# Nanobody variants against a bacterial antibiotic biosynthesis monooxygenase

Target, antibiotic biosynthesis monooxygenase: MILRAWTGRIRTADEAEYAAYIEATGGREYLATPGCLGWQMIFRDLGDGTSEVSTLSWWTGMDAIHGFAGPEPERAVYYPEDDRFLLDRPPQVRHHRVVAGALPTGG

Starting nanobody, numbered sequentially along the chain: EVQLVESGGRLVRTGGSLRLSCAASGSTSDIGGMGWFRQAPGKEREVVAIINFLRKITWHADFVKGRFTISRDNAKNTVYLQMNSLKPEDTAVYYCAANLYGVPQEYWGQGTQVTVSS

Predicted starting complex, target first:
Amino acid sequence: MILRAWTGRIRTADEAEYAAYIEATGGREYLATPGCLGWQMIFRDLGDGTSEVSTLSWWTGMDAIHGFAGPEPERAVYYPEDDRFLLDRPPQVRHHRVVAGALPTGG
Amino acid sequence: EVQLVESGGRLVRTGGSLRLSCAASGSTSDIGGMGWFRQAPGKEREVVAIINFLRKITWHADFVKGRFTISRDNAKNTVYLQMNSLKPEDTAVYYCAANLYGVPQEYWGQGTQVTVSS
């Protein structure tokens, strides 16, 4: 099992609108890809009017991630209105081998 | 609400070819992607090929590169796996999967057995 992690930064005032935008774009596309096990979006208020945002997605393996991201999976997948929200764009996403854990049910 | 039926698995000789079919029925308008997986005895299920309808991406696992091709019949809710240059290592139950767009729902077929003899 592989965790794909993308992290960016937005204005805190935009959190709700950005979350809805990503649910309608990247979130739907994660779920549409065979071998996607789930995803979450998380925020951390940085205290300066900006927030760190991450999307976390779980996959059966790198071959499934390729079905979402194509041949260069370390590159982030961006959507047309991302420029309206993102204050910075890290060039790469990170992939992690999941070796232990238990996820909370519901919520 | 989506049912998948695989067909085409059989016994073939090394170097032979097969074409697998996966027919989707039910609420198929919500399908966003489909794929082929396989499971050999004593091994974990592994991805063979994926077709993503929205991004228009096809992907094939490295161990089948150049030998297998996933394709879709746009007029039917059917995906295919063309399997060429078959090896004994390709012996497995082949499963079709379909994922819905926008909800966490993945459907599986019952599988079709492919056996490659030396």

All structures and binding effects here come from computation, and none is an experimental measurement.

## Round 1: N52R

N52R against the target: predicted to be unfavorable. In the starting design, which serves as parent, N52 of CDR2 hydrogen bonds to target T33 and the backbone of target G67. The arginine variant cannot be placed reliably, so its contacts are unknown. Arginine may be too long for a site where a short amide already reaches its partners. The swap is dropped.

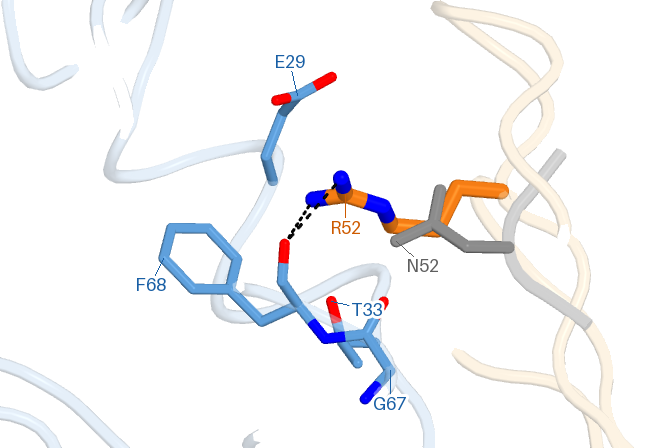
N52R, with the old side chain in gray, the new one in orange, and target E29, T33, G67 and F68 in blue. In every panel, a dashed line is a polar contact in that particular model; the text counts only contacts that most of the models share.

## Round 2: W59H

W59H enters as a large predicted improvement on the parent. In CDR2, W59 hydrogen bonds to target D63 and rests against target D63, H66 and P71. Histidine keeps the hydrogen bond and the contacts with D63 and H66, giving up P71. No added contact accounts for the gain, but a smaller, more polar ring may suit this polar stretch of helix better than a bulky indole. This variant becomes the parent.

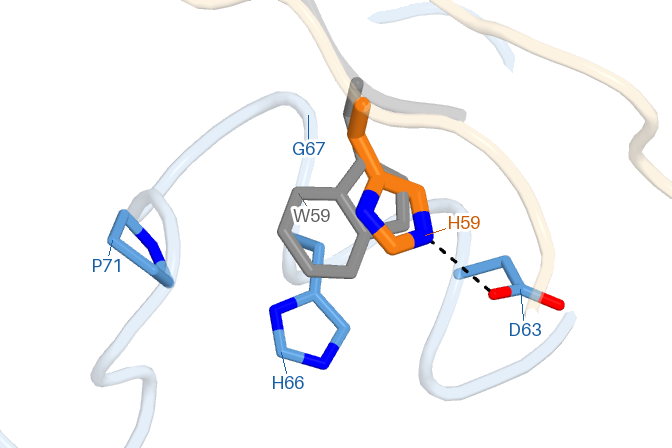
W59H beside target D63, H66, G67 and P71.

## Round 3: R55Q

Put simply, R55Q is predicted to make the binder hold the target less tightly. R55 in CDR2 hydrogen bonds to the backbone of target F68 and lies against target V77. Glutamine trades these contacts for a hydrogen bond to target E29. Arginine's reach probably matters, as may its positive charge near the acidic E29. The parent keeps R55.

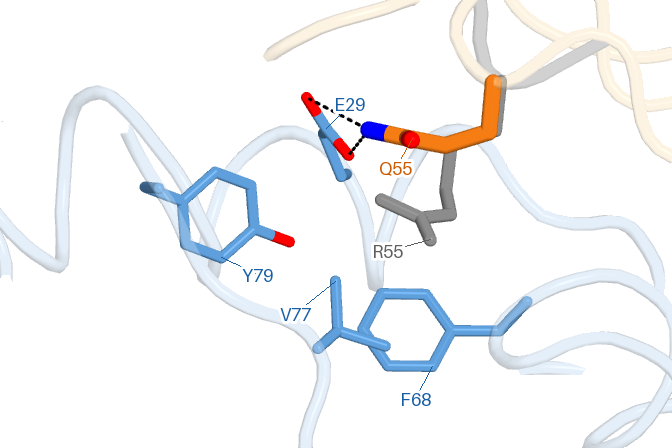
R55Q with target E29, F68, V77 and Y79.

## Round 4: N52Y+N99W

The N52Y+N99W variant is expected to bind far less tightly than the parent. Before the swaps, binder N52 hydrogen bonds to the backbone of target G67. N99, in CDR3, bonds to the backbone of target L31 and T33 while lying along target A32, T33 and P34. No dependable binding arrangement emerges for the variant. These large aromatic groups may crowd a close approach to the target backbone, though their effects cannot be separated. Neither is kept.

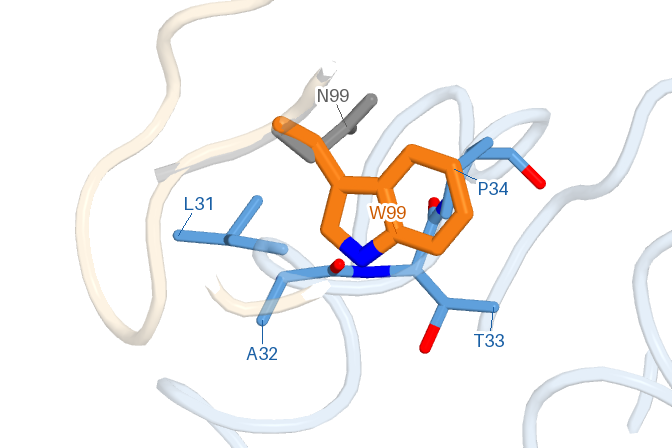
N99W laid onto the earlier design's pose, with target L31, A32, T33 and P34.

## Round 5: I50L+H59W+P104S

Predicted affinity for I50L+H59W+P104S: a decline from the parent. In CDR2, L50 still meets target A64 and G67 but loses isoleucine's contact with target P34. W59 stays against target D63 and H66, with its hydrogen bond moving from D63 to H66. In CDR3, S104 only grazes target L31, which proline rests against.

Elsewhere, binder Y101 gains contact with target A32, while binder R55 leaves target V77 and binder I57 leaves target G67 and G70. Round 2 makes the return of tryptophan a likely contributor, and thinner nonpolar contact may add to the cost. The parent stands.

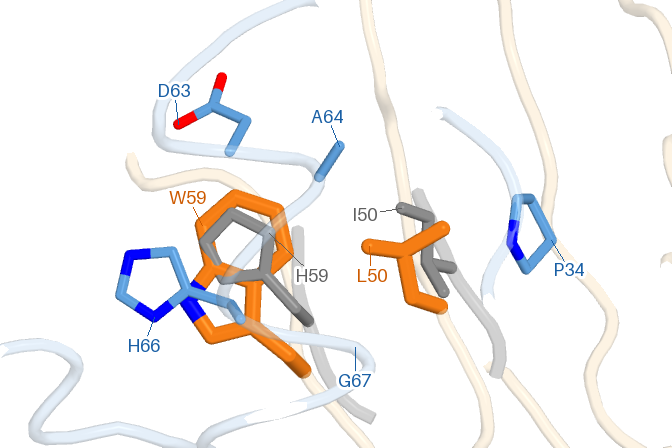
I50L and H59W with target P34, D63, A64, H66 and G67.

## Round 6: N52H+N99H+P104L

My read on the prediction for N52H+N99H+P104L: probably a gain in affinity. Binder H52 gives up asparagine's bond to the target G67 backbone and settles against target E29 and T33, hydrogen bonding to T33 and the E29 backbone. Binder H99 preserves asparagine's backbone bonds to target L31 and T33 and its contact with A32 through P34. Binder L104 reaches beyond target L31 to the strand residues L37 and G38.

Binder R55 also gains packing against target F68, while binder I57 loses target G67 and binder E106 loses its bond to the target G35 backbone. The histidines plausibly combine hydrogen bonding with a flat packing face, and leucine covers more nonpolar surface, but no swap can be credited alone. All three pass into the new parent.

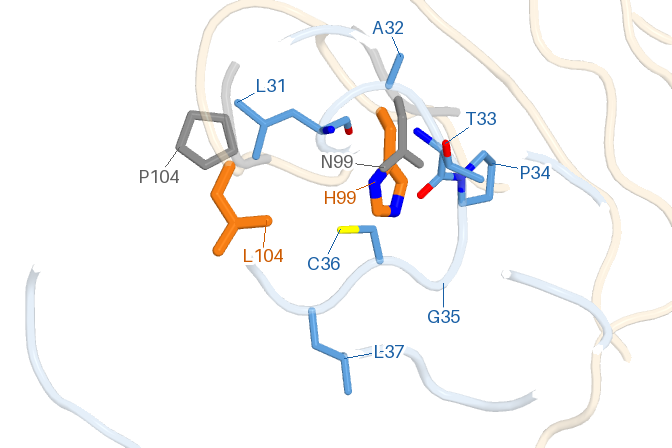
N99H and P104L along target residues L31 through L37.

## Round 7: H52R+H59W+Y101F

H52R+H59W+Y101F against the target: strongly unfavorable in the prediction. In the parent, H52 bonds to target E29 and T33, H59 bonds to target D63, and Y101 of CDR3 leans on target R28. The variant's placement is too uncertain to assign new contacts. Arginine at 52 and tryptophan at 59 have each fared poorly already, so little can be inferred about removing the tyrosine hydroxyl. The set is dropped.

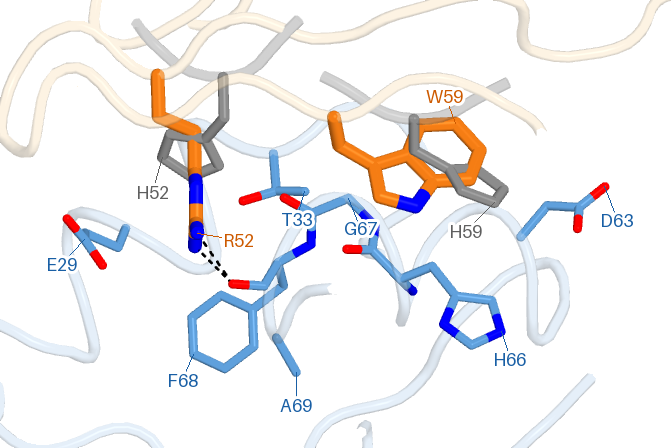
H52R and H59W with target E29, T33, D63 and H66 through A69.

## Round 8: H52R+H59W+V103I

H52R+H59W+V103I enters as a large predicted regression from the parent. The same CDR2 histidines are replaced, now alongside V103, a CDR3 residue that only brushes target L31. Again no reliable complex results. The swaps shared with round 7 are the likelier cause, and the effect of the slightly larger isoleucine stays unresolved. Nothing carries forward.

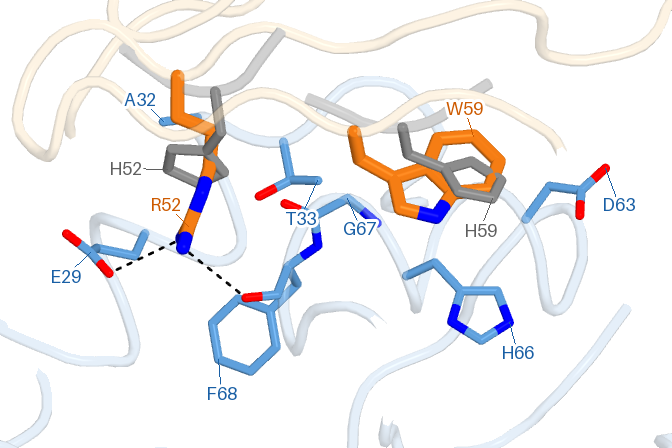
H52R and H59W with target E29, A32, T33, D63 and H66 through F68.

## Round 9: H52R

Put simply, H52R alone is predicted to loosen the binder's hold greatly. Binder R52 forms a salt bridge with target E29, touches target T33 and bonds to the target G67 backbone. However, histidine's hydrogen bonds to T33 and the E29 backbone disappear. Neighbors suffer too: binder L54 loses target E29, and binder R55 loses its hydrogen bond and packing with target F68.

The salt bridge apparently cannot repay the disturbance that a long side chain causes in CDR2. This swap could be enough to explain rounds 7 and 8. The parent keeps H52.

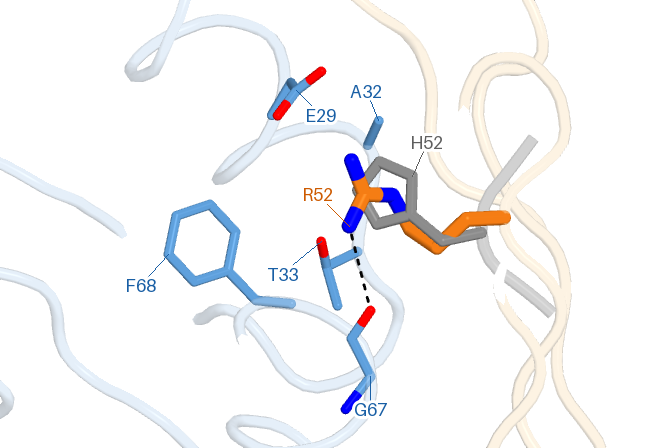
H52R with target E29, A32, T33, G67 and F68.

## Round 10: G102D

The G102D variant is expected to bind about as well as the parent. This CDR3 position makes only glancing contact with target L31 as either glycine or aspartate. Binder I57 loses contact with target G70 at no evident cost. The added charge probably lies too far toward the rim to matter, and the parent is retained.

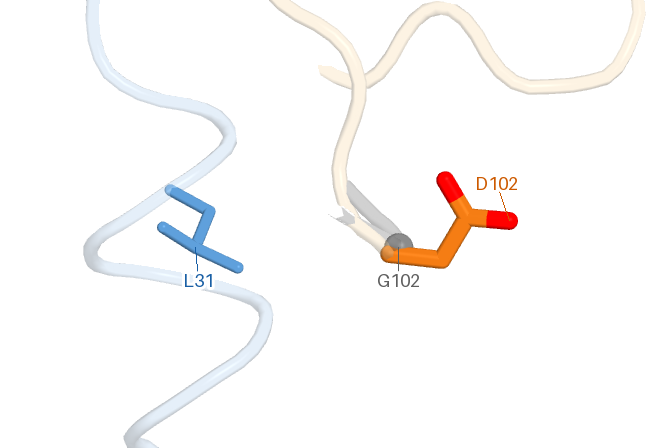
G102D near target L31.

## Round 11: M34A+G102S

Predicted affinity for M34A+G102S: an improvement over the parent. Position 34 in CDR1 hardly reaches target P34 before or after, and binder position 102 remains marginal to target L31. Binder I57 shifts from target G70 to F68. These contacts do not clearly explain the gain. A subtle change in how the loops sit is possible, with neither swap isolated as its cause. Both enter the new parent.

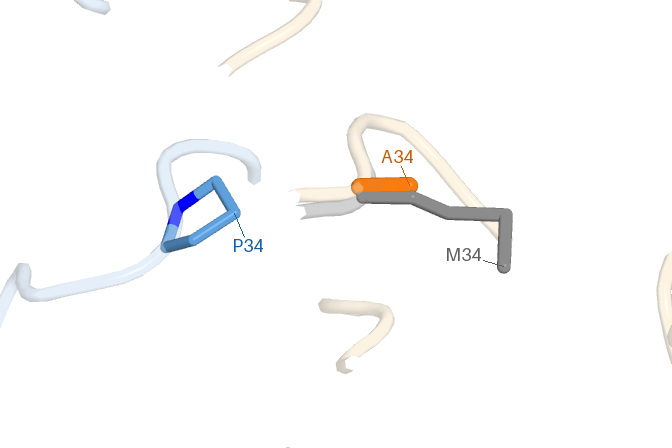
M34A near target P34.

## Round 12: A34Y+H99T+L104V

My read on the prediction for A34Y+H99T+L104V: probably a large loss in affinity. Binder Y34 still scarcely meets target P34. Binder T99 stays along target A32 through P34 but bonds to the A32 backbone in place of the L31 and T33 backbones. Binder V104 keeps target L31 and falls short of L37 and G38.

Binder H52 picks up target A32, binder I57 moves from target F68 to G67, and binder E106 regains its bond to the target G35 backbone. Those additions do not compensate. The shorter CDR3 side chains may fit less well, and tyrosine's bulk may strain CDR1. The parent is unchanged.

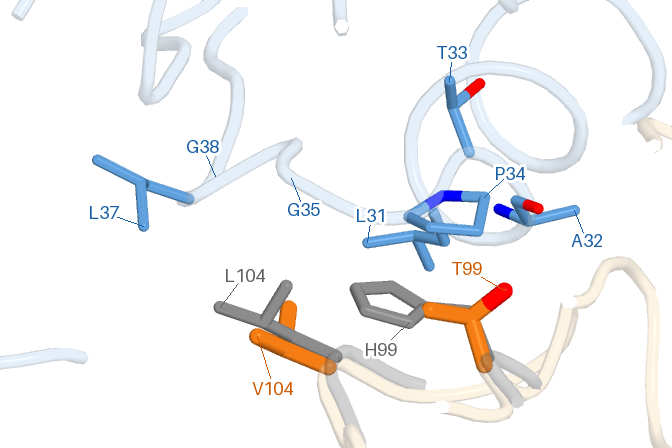
H99T and L104V with target L31 through G35, L37 and G38.

## Round 13: G35Q+R55T+L104T

G35Q+R55T+L104T against the target: computed to be strongly unfavorable. In the parent, G35 of CDR1 just skims target P34. Binder R55 forms a salt bridge with target E29, bonds to the F68 backbone and lies against E29, F68 and V77, while binder L104 covers target L31, L37 and G38. The variant has no trustworthy placement. Threonine probably lacks the reach for either role, and glutamine adds bulk where there is no side chain in the parent. All three are dropped.

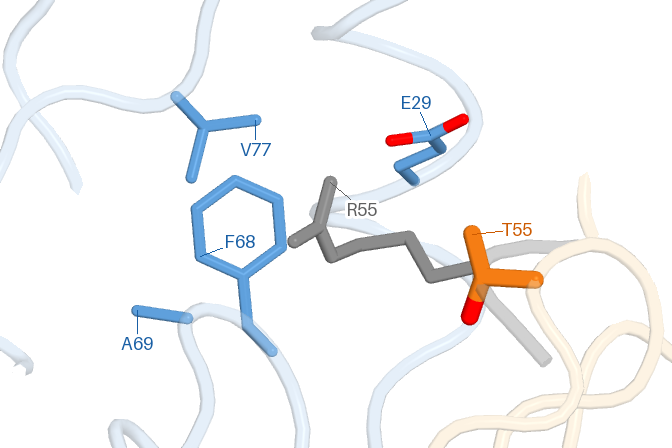
R55T laid onto the earlier design's pose, with target E29, F68, A69 and V77.

## Round 14: G35R

G35R enters as a large predicted step down from the parent. Binder G35 has minimal contact with target P34, yet with arginine there the complex cannot be modelled with confidence. Glycine may be valuable for the room it leaves, which would also fit the G35Q variant of round 13. Glycine stays.

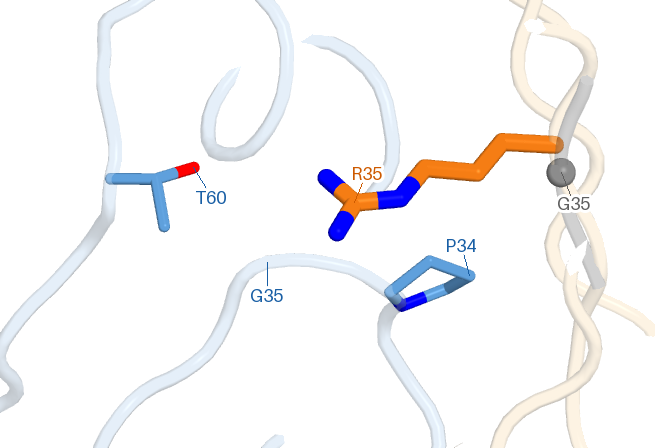
Binder G35R with target P34, G35 and T60.

## Round 15: G33L+L100F+S102M

The G33L+L100F+S102M variant is expected to bind much more weakly than the parent. G33 in CDR1 makes a backbone-to-backbone hydrogen bond with target A32. In CDR3, L100 lightly brushes target L31 and A32, and S102 brushes L31. The variant's position on the target is unresolved. A side chain at 33 might obstruct the close backbone approach, but all three swaps add bulk and any could contribute. None is kept.

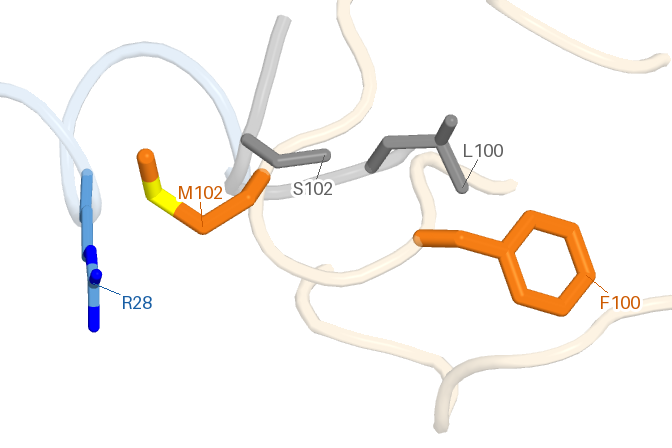
S102M and L100F laid onto the earlier design's pose, with target R28.

## Round 16: H99F+Y101Q

Predicted affinity for H99F+Y101Q: a decline from the parent. Binder F99 keeps contact with target A32, T33 and P34, but its ring has no polar atoms, and the bonds to the L31 and T33 backbones vanish. Binder Q101 replaces tyrosine's packing against target R28 with a hydrogen bond. Losing the backbone bonds is a plausible cause, consistent with round 12, although the missing tyrosine ring may also count. The parent stands.

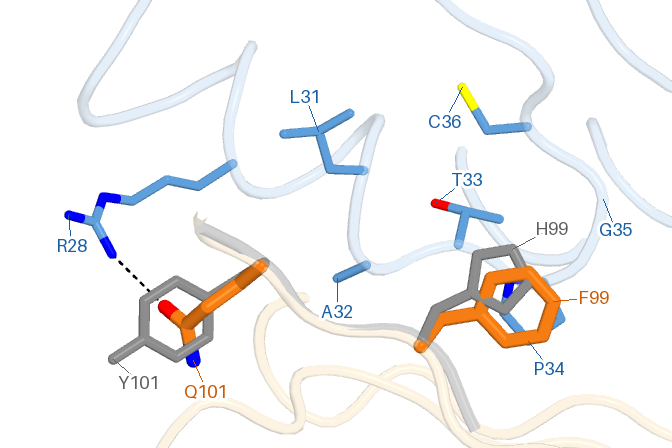
H99F and Y101Q with target R28 and L31 through C36.

## Round 17: I50V

My read on the prediction for I50V: probably a loss in affinity. Binder I50 spans target P34 and G67, whereas valine, a carbon shorter, reaches only P34. Leucine in round 5 loses the P34 side instead, suggesting that isoleucine's shape bridges the target loop and helix best of the three. I50 is retained.

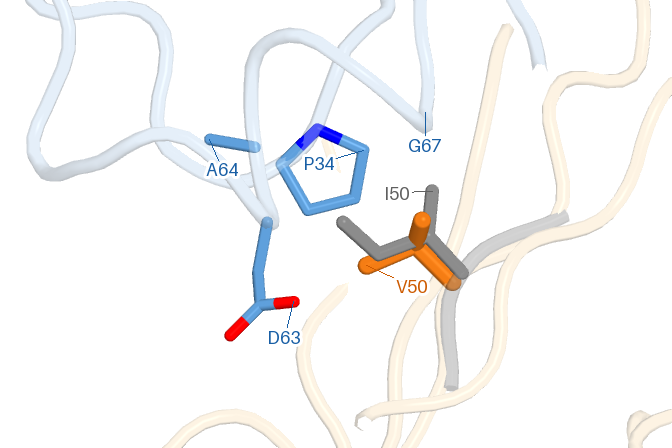
I50V with target P34, D63, A64 and G67.

## The best design and what the target favors

The best design carries M34A+N52H+W59H+N99H+G102S+P104L. It is predicted to bind far better than the start, and its interface is modelled with confidence.

Its sequence: EVQLVESGGRLVRTGGSLRLSCAASGSTSDIGGAGWFRQAPGKEREVVAIIHFLRKITHHADFVKGRFTISRDNAKNTVYLQMNSLKPEDTAVYYCAAHLYSVLQEYWGQGTQVTVSS

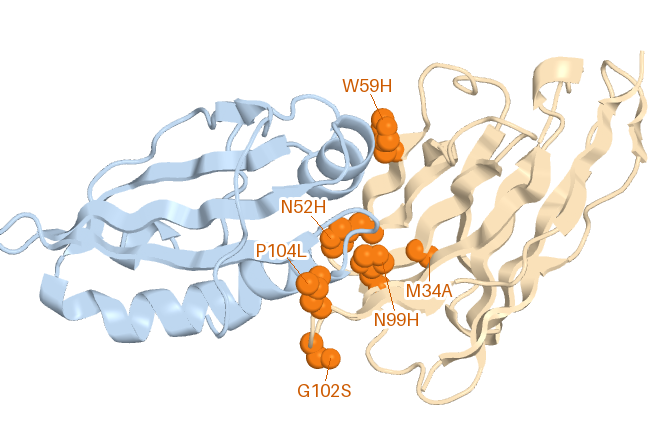
The whole final complex, with the target in pale blue, the binder in pale orange and the side chains that differ from the start as orange spheres.

The predictions favor a binder that fits closely around target R28 through P34 and the neighboring helix from D63 to F68. Compact, hydrogen-bonding side chains suit binder positions 52, 59 and 99, with histidine facing target E29 and T33, target D63, and the target L31 and T33 backbones, respectively. H59 has support from a single swap, whereas H52 and H99 outrank asparagine only as a group with L104.

Around these, the predictions favor a long, positive R55 reaching target E29, F68 and V77, a nonpolar I50 bridging target P34 and G67, and L104 extending to target L37 and G38. Binder Y101 rests against target R28, and the untested framework residues F37 and V47 meet target P34 and D63. Binder position 102 tolerates small polar residues, and A34 with S102 is favored as a pair.

The predictions argue against arginine at binder position 52, even with its salt bridge, against tryptophan at 59, and against shortening 50 or 55. Combined swaps suggest, less firmly, avoiding short side chains at 104 and residues at 99 that give up the bonds to the target L31 and T33 backbones. They favor leaving binder G35, and probably G33, as glycine, so that the target loop has room to come close.